# Shaping a minibinder against a Streptomyces MaoC family dehydratase

The surface covered by the binder lay where the exposed edge of a β-strand met neighbouring helices on the target, a MaoC family dehydratase from Streptomyces. The 68-residue minibinder paired its first strand with that edge and laid three more strands across the helices.

Target sequence: MTEAATTGALTAEAATAELVPDEVMLLRFGAVTRNTHRIHYDTAFARSEGLAGPVVMAQLHGCLLHRAAAAHAGPAGRVREVSWQNRAPAHPGDRLTVTSTVRDADPVSGEITLDLVEHRTDGAVCCRGHAVVVPDRTRD

Starting binder: MWNYRMIILGSRRSTDDDGDEYYWLAARFYSDDDDDDDDDGRVVYLVFKRDDDDDRDRLFLALRLRDD

Backbone model:
């Protein structure tokens, strides 16, 4: 047992992932994922649709959800899949934070299901979902 | 309300000599949303870089790979 383990336990208990997306990130991400809807990159268009500004695409939310699940799984574990639904929109400059909670653990496969929630700084839920995590099994 | 899913092919976290962190992700994205999604099953390879001193992530590299 080490000091890092104690600090890690507190960090792991509150294990979160965060991201502050910006317009350049949205542009690059949208280009590679072929997400060409104007609400993701055109401020005037997004506002004409009643949004405060460009909107973070669902797939980028998925990447942040994955980061949180990967942090829970640890360096030797892996995330097999992530599933989610969007709720409130997120915009460049928002600080997005994901928290995870263990829902279930399969004693046969060793797989763990995590519930995931992503919040904006103001507390609004941007998405909810889950991940399937394969922890590092003891191979000894 | 649209259902989104991501299948992870691989991911890794690494740190370079300057202390910057990189988050590597290879994944396939799926959904039942027609407007903003890629449904062709192609792999997207992403590298996020976090500068050691300001907590900001940047999308450092993004590639769309052909798998057929």
């Amino acid at each position: 047992m080490t000091e890092a383990a104690t600090t890690g336990a507190l960090t792991a208990e509150a294990a979160t992932a965060e991201l502050v997306p910006d317009e350049v990130m949205l542009l690059r991400f949208g280009a590679v994922t072929r997400n060409t809807h104007r609400i993701h990159y055109d401020t005037a268009f997004a506002r004409s649709e009643g949004l405060a500004g460009p909107v973070v695409m669902a797939q980028l939310h998925g990447c942040l959800l994955h980061r949180a699940a990967a942090a829970h799984a640890g360096p030797a574990g892996r995330v097999r899949e992530v599933s989610w639904q969007n709720r409130a929109p997120a915009h460049p400059g928002d600080r997005l934070t994901v928290t995870s909670t263990v829902r279930d653990a399969d004693p046969v496969s060793g797989e763990i299901t995590l519930d995931l929630v992503e919040h904006r700084t103001d507390g609004a839920v941007c998405c909810r979902g889950h991940a399937v995590v394969v922890p590092d099994r003891t191979r000894d | 309300m649209w259902n989104y899913r991501m299948i992870i092919l691989g991911s890794r976290r690494s740190t370079d000599d300057d202390g910057d962190e990189y988050y590597w992700l290879a994944a396939r994205f799926y959904s039942d949303d027609d407007d903003d999604d890629d449904d062709d099953g192609r792999v997207v390879y992403l590298v996020f870089k976090r500068d050691d001193d300001d907590d900001r992530d940047r999308l450092f590299l993004a590639l769309r790979l052909r798998d057929d």

All structures and binding outcomes here were computed, not measured. Each design was made from, and compared with, the baseline, meaning the best design so far. Mutations were carried forward only where stated, and mutated positions always belong to the binder.

## Strands 3 and 4 across the helices

Design 1 changed V to F at position 44 and R to L at position 64. Due to these mutations, the predicted interaction was undermined. Binder R64 had rested against target R34 and hydrogen-bonded to the backbone of target V32, whereas leucine made no lasting contact. Binder F44 kept valine's contact with target T33 but lost target V32. Either change could have been responsible.

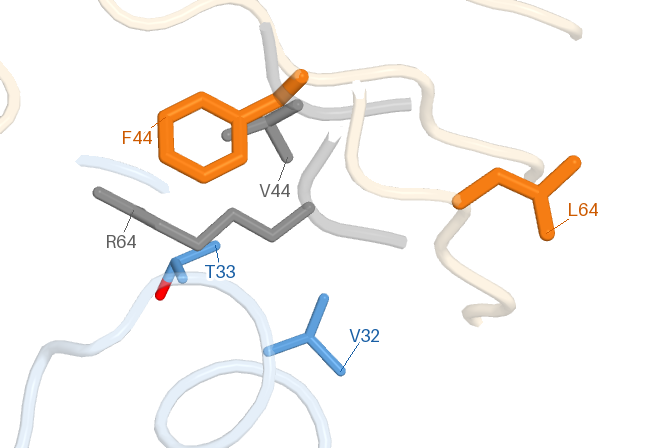
R to L at position 64 and V to F at position 44 near target V32 and T33, with the old binder overlaid on the new pose (old side chains gray, new orange, target blue). In every panel, a dashed line is a polar contact in that particular model; only those that persist from model to model count as bonds in the text.

In design 2, R to L at position 56 and L to F at position 59 rendered the modelled binder less sticky toward the target. Position 56 had no steady contact either way. Binder L59 had nestled against target R28 and F29, its backbone hydrogen-bonding to that arginine. Phenylalanine only grazed target R28, suggesting that the ring fitted poorly.

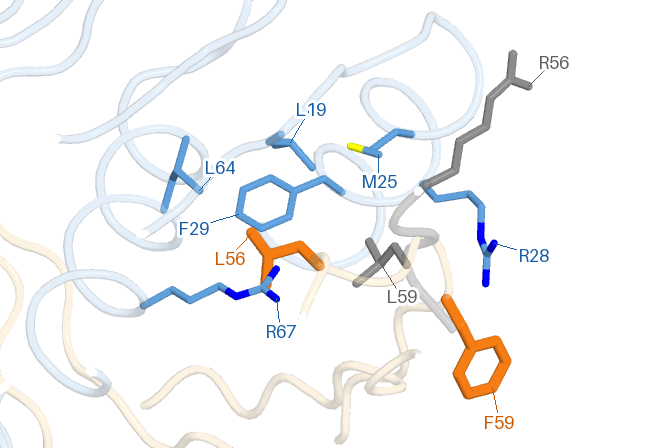
L to F at position 59 and R to L at position 56, with target R28 and F29.

Design 3 combined F to A at position 48 with L to Y at position 63, and its predicted binding trailed the baseline's. Binder F48 had covered target L60 and C63, which alanine could not reach. Position 63 stayed peripheral, so lost hydrophobic packing was the likelier cause.

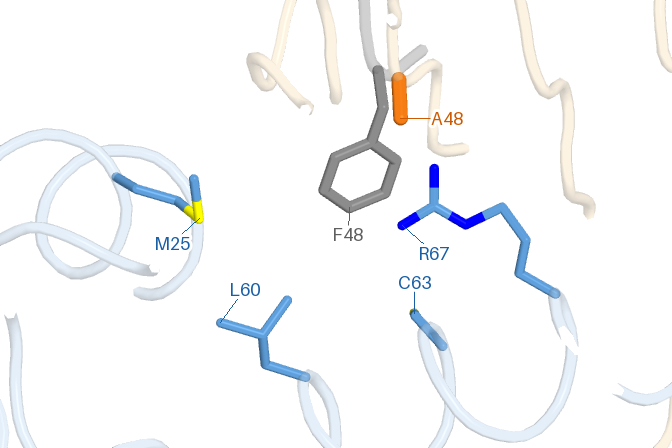
F to A at position 48, with target M25, L60, C63 and R67.

Due to R to N at position 42 and R to K at position 64, the computed interaction weakened in design 4. Asparagine removed a positive charge from beside target R34. Lysine kept its charge near that residue while losing arginine's packing and hydrogen bond, so this conservative swap may have preserved the repulsion without the benefits.

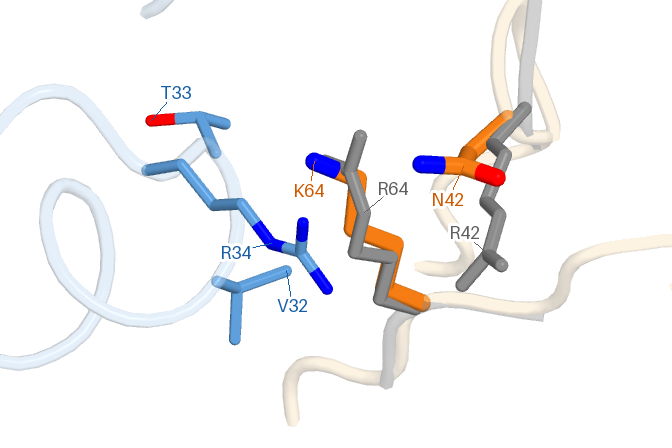
R to K at position 64 and R to N at position 42, with target V32, T33 and R34.

## Strand 1 and the target's sheet edge

In design 5, M to F at position 6 and L to I at position 63 made the binder less sticky in the prediction. Binder M6 had lain among target G62, H66, V82 and W84. Phenylalanine kept the backbone bond to target V82 but traded packing against target H66 and V82 for Q59 and C63. With position 63 still marginal, flexible methionine appeared the better fit.

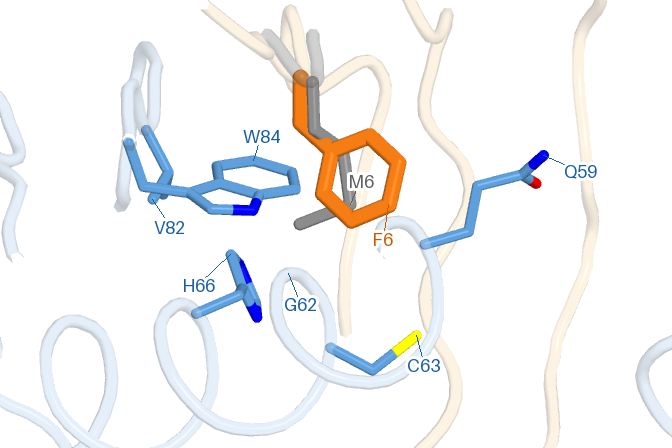
M to F at position 6, with target G62, H66, V82 and W84.

Design 6 changed R to P at position 5 and D to V at position 37, and its predicted binding fell far behind the baseline's. Neither original side chain had done much at the interface. However, the binder shifted, and its Y4 and M6 lost their backbone hydrogen bonds to target W84 and V82. Proline restricts the backbone and lacks an amide hydrogen, so it probably distorted the pairing strand.

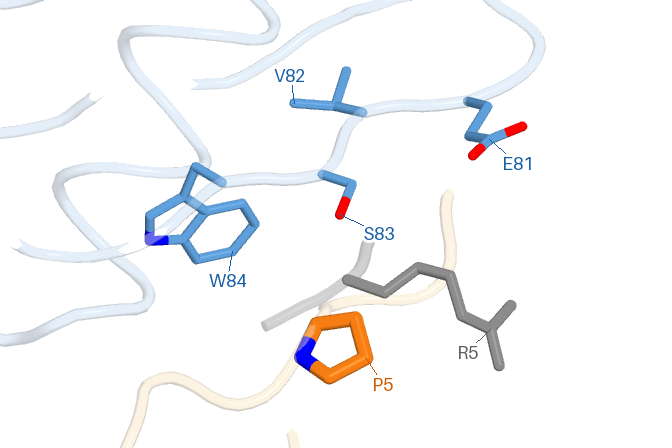
R to P at position 5, with target E81 through W84.

With Y to N at position 4 and D to L at position 57, the modelled interaction was undermined in design 7. Asparagine added a hydrogen bond to the backbone of target W84 but lost tyrosine's contact with target A58. Leucine still met target L19 but gave up a salt bridge to target R67. The added bond apparently did not repay the losses.

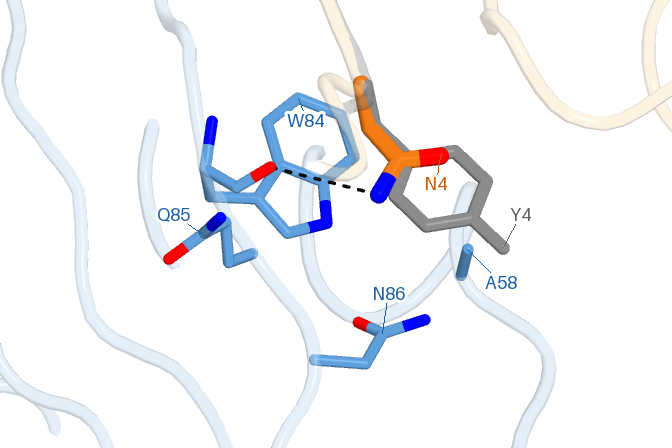
Y to N at position 4, with target A58 and W84.

In design 8, R to Y at position 5 and R to L at position 50 left the modelled binder far less sticky. Tyrosine settled against target S83. Leucine met target R67 without arginine's charge repulsion, but lost a hydrogen bond to the backbone of target E18. These modest changes did not explain so large a drop.

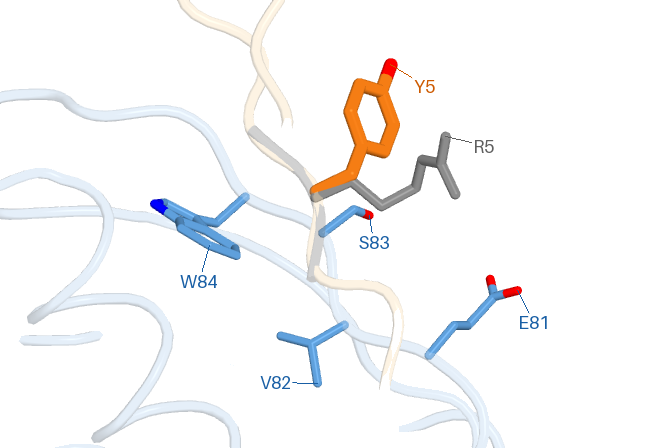
R to Y at position 5, with target E81 through W84.

Design 9 changed I to V at position 8 and D to V at position 39, and its predicted binding surpassed the baseline's. Binder V8 preserved isoleucine's contacts with target H66, V79 and R80. In a binder loop, V39 reached target T33, N35 and Q59, where aspartate had made no steady contact, and binder S11 gained a hydrogen bond to target H66. The loop packing plausibly helped, though neither mutation was tested alone. Both were carried forward.

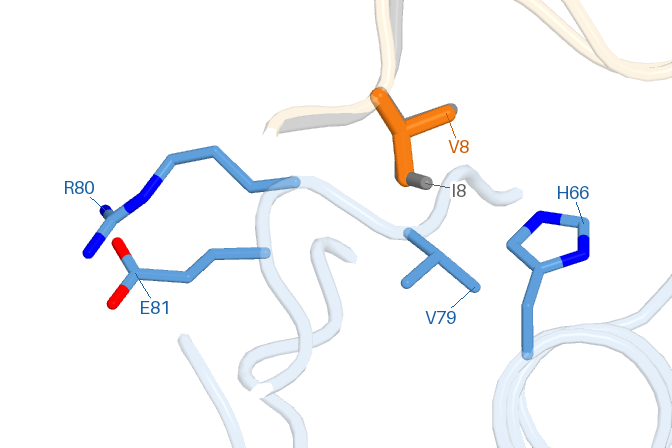
I to V at position 8, with target H66, V79 and R80.

## The helical face and the binder's N-terminus

Due to L to A at position 46 and L to E at position 59, the predicted interaction was severely undermined in design 10. Both leucines had touched target F29. Alanine fell out of contact, glutamate formed a salt bridge with target R67 instead, and the binder moved. A new charge pair seemed a poor substitute for covering the target's aromatic ring.

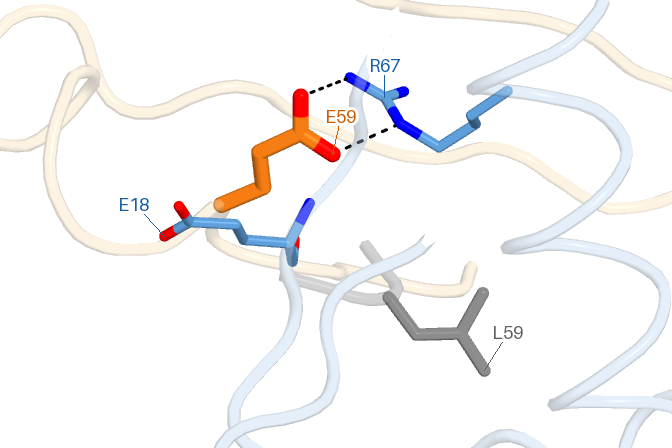
L to E at position 59, with target E18 and R67 and the old binder overlaid on the new pose.

In design 11, M to F at position 1 and V to F at position 44 rendered the modelled binder stickier, and both joined the baseline. Binder F1 still lay against target Q85 and R87, and binder F44 against target V32 and T33. The larger rings may have covered the same partners more fully. Since F44 had also appeared in design 1, suspicion for that earlier setback shifted toward the loss of binder R64.

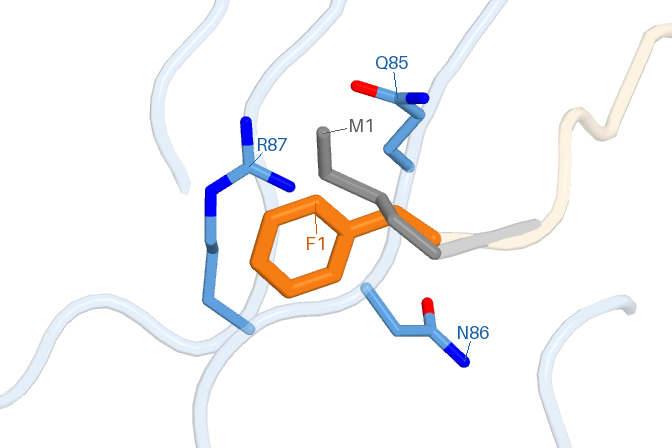
M to F at position 1, with target Q85, N86 and R87.

Design 12 changed R to Q at position 50 and D to W at position 57. Its predicted binding resembled that of the baseline, which stayed in place. Glutamine lost the hydrogen bond to target E18, while tryptophan leaned on target R67 in place of the salt bridge. Neither polar link seemed indispensable, perhaps because new packing and reduced repulsion near target R67 compensated.

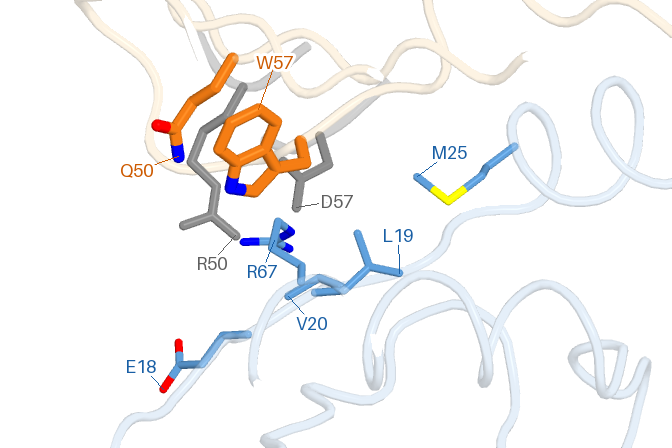
D to W at position 57 and R to Q at position 50, with target E18, L19 and R67.

Owing to D to L at position 57 and L to F at position 59, the computed interaction weakened greatly in design 13. The salt bridge to target R67 disappeared, and phenylalanine lost both the contact with target F29 and the backbone's bond to target R28. Because design 12 had tolerated losing that salt bridge, position 59 was the stronger suspect.

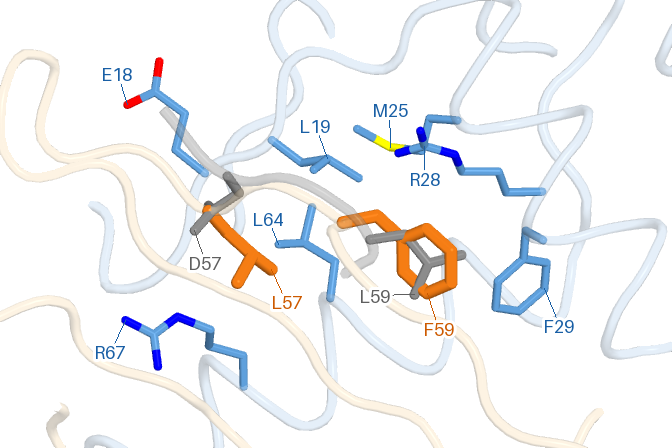
D to L at position 57 and L to F at position 59, with target R28, F29 and R67 and the old binder overlaid on the new pose.

In design 14, F to S at position 29 and L to Y at position 59 made the binder far less sticky in the prediction. Serine replaced aromatic packing against target Q59 and W84 with a hydrogen bond to that glutamine. Tyrosine left target R28 and F29 for target L19 and R67. Both positions thus abandoned their original packing, which the new hydrogen bonds apparently could not replace.

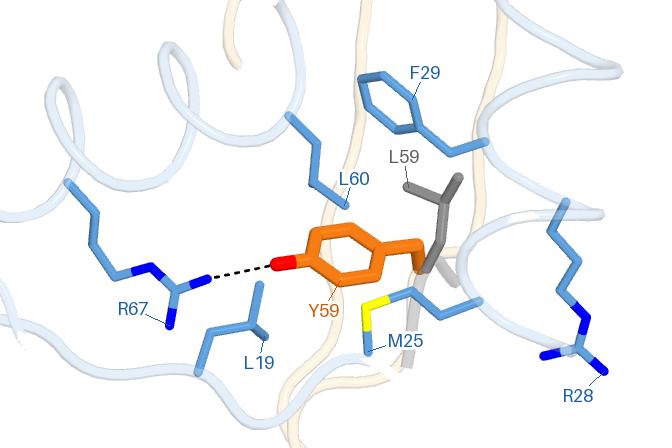
L to Y at position 59, with target L19, R28, F29 and R67.

## The flanks and centre of the interface

Design 15 paired S to H at position 11 with R to L at position 64, and its predicted binding trailed the baseline's. Histidine touched target H66, A70, R78 and V79 but lost serine's hydrogen bond to target H66. Leucine only brushed target R34, where arginine had packed. Replacing binder R64 had again accompanied a decline, although never in isolation.

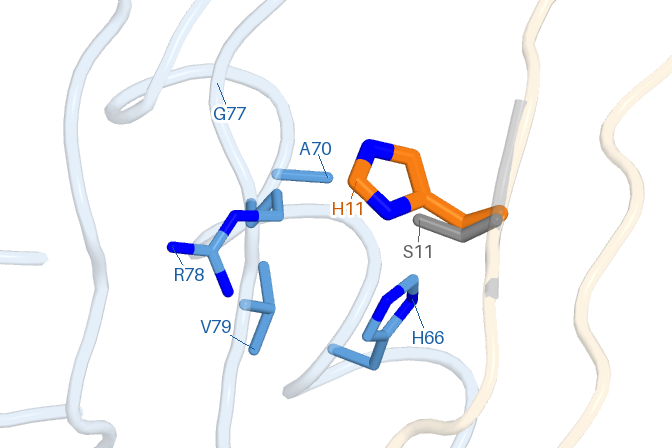
S to H at position 11, with target H66, A70, R78 and V79.

Due to S to A at position 31 and F to L at position 44, the modelled interaction was undermined in design 16. Position 31 only skimmed target Q59 with either residue. Leucine largely lost the ring's hold on target V32 and T33, suggesting that shape mattered here as well as hydrophobicity. Binder D36 also lost a hydrogen bond to target Q59.

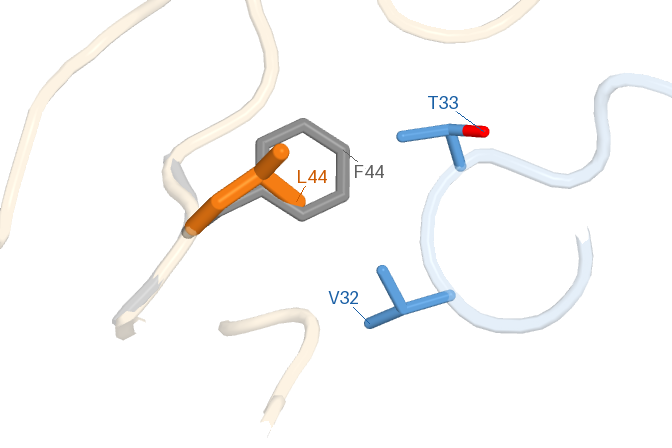
F to L at position 44, with target V32 and T33.

In design 17, Y to R at position 4 and R to Y at position 58 left the modelled binder about as sticky as before, and neither was kept. Binder R4 retained the backbone pairing and the packing against target A58 and W84, and hydrogen-bonded to target N86. Its long side chain may have supplied the reach that asparagine lacked in design 7. Position 58 remained at the fringe, near target M25.

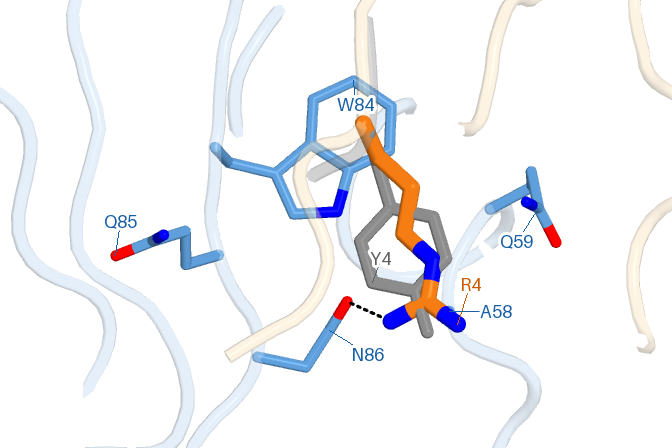
Y to R at position 4, with target A58, W84 and N86.

Design 18 changed F to A at position 29 and R to Y at position 58, and its predicted binding lagged far behind the baseline's. Alanine still touched target Q59 but no longer reached target W84. The same mutation at position 58 had been tolerated in design 17, so the missing ring was the probable cause, consistent with design 14.

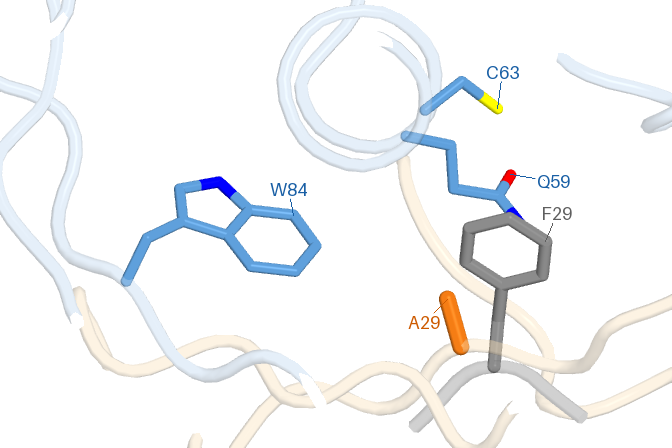
F to A at position 29, with target Q59, C63 and W84.

Due to D to G at position 55 and A to G at position 62, the predicted interaction was reinforced in design 19, and both mutations were kept. Position 55 had no steady contact before or after, and binder G62 loosened alanine's contact with target V32. Meanwhile, binder F48 switched from target M25 to target F29. Glycine may have let the sheet settle differently, but the contacts gave no clear explanation.

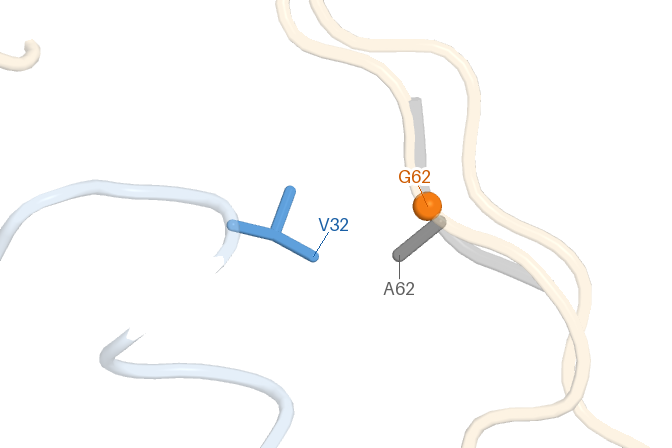
A to G at position 62, with target V32.

## The whole interface

Design 19 was the best overall, with a confidently modelled interface and predicted binding far better than the starting binder's. It carried F1, V8, V39, F44, G55 and G62.

Final binder: FWNYRMIVLGSRRSTDDDGDEYYWLAARFYSDDDDDDDVDGRVFYLVFKRDDDDGRDRLFLGLRLRDD

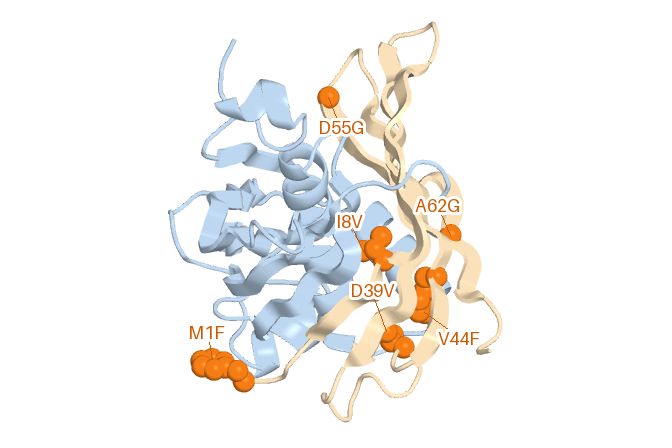
The final complex, with the target pale blue, the binder pale orange and side chains that differ from the start as orange spheres.

Because mutations came in pairs, preferences at single positions remained inferences. Along the target's sheet edge, the predictions favored a proline-free strand whose positions 4, 6 and 8 paired with the backbones of target W84, V82 and R80. Suitable side chains were a long one at 4, flexible methionine at 6 and a β-branched one at 8, with phenylalanine accommodated at 1.

Across the helices, the predictions favored closely fitted hydrophobic residues: a ring at binder position 29 beside target Q59, another at 48 over target L60 and C63, and leucines at 46 and 59 against target F29. Around these, they favored binder V39 near target Q59, binder F44 over target V32 and T33, and binder R64 against target R34 despite the shared charge, along with the glycine pair at 55 and 62. They disfavored shrinking the binder's rings at 29 and 48, placing an aromatic or acidic residue at 59, and giving up fitted packing to gain a hydrogen bond or salt bridge.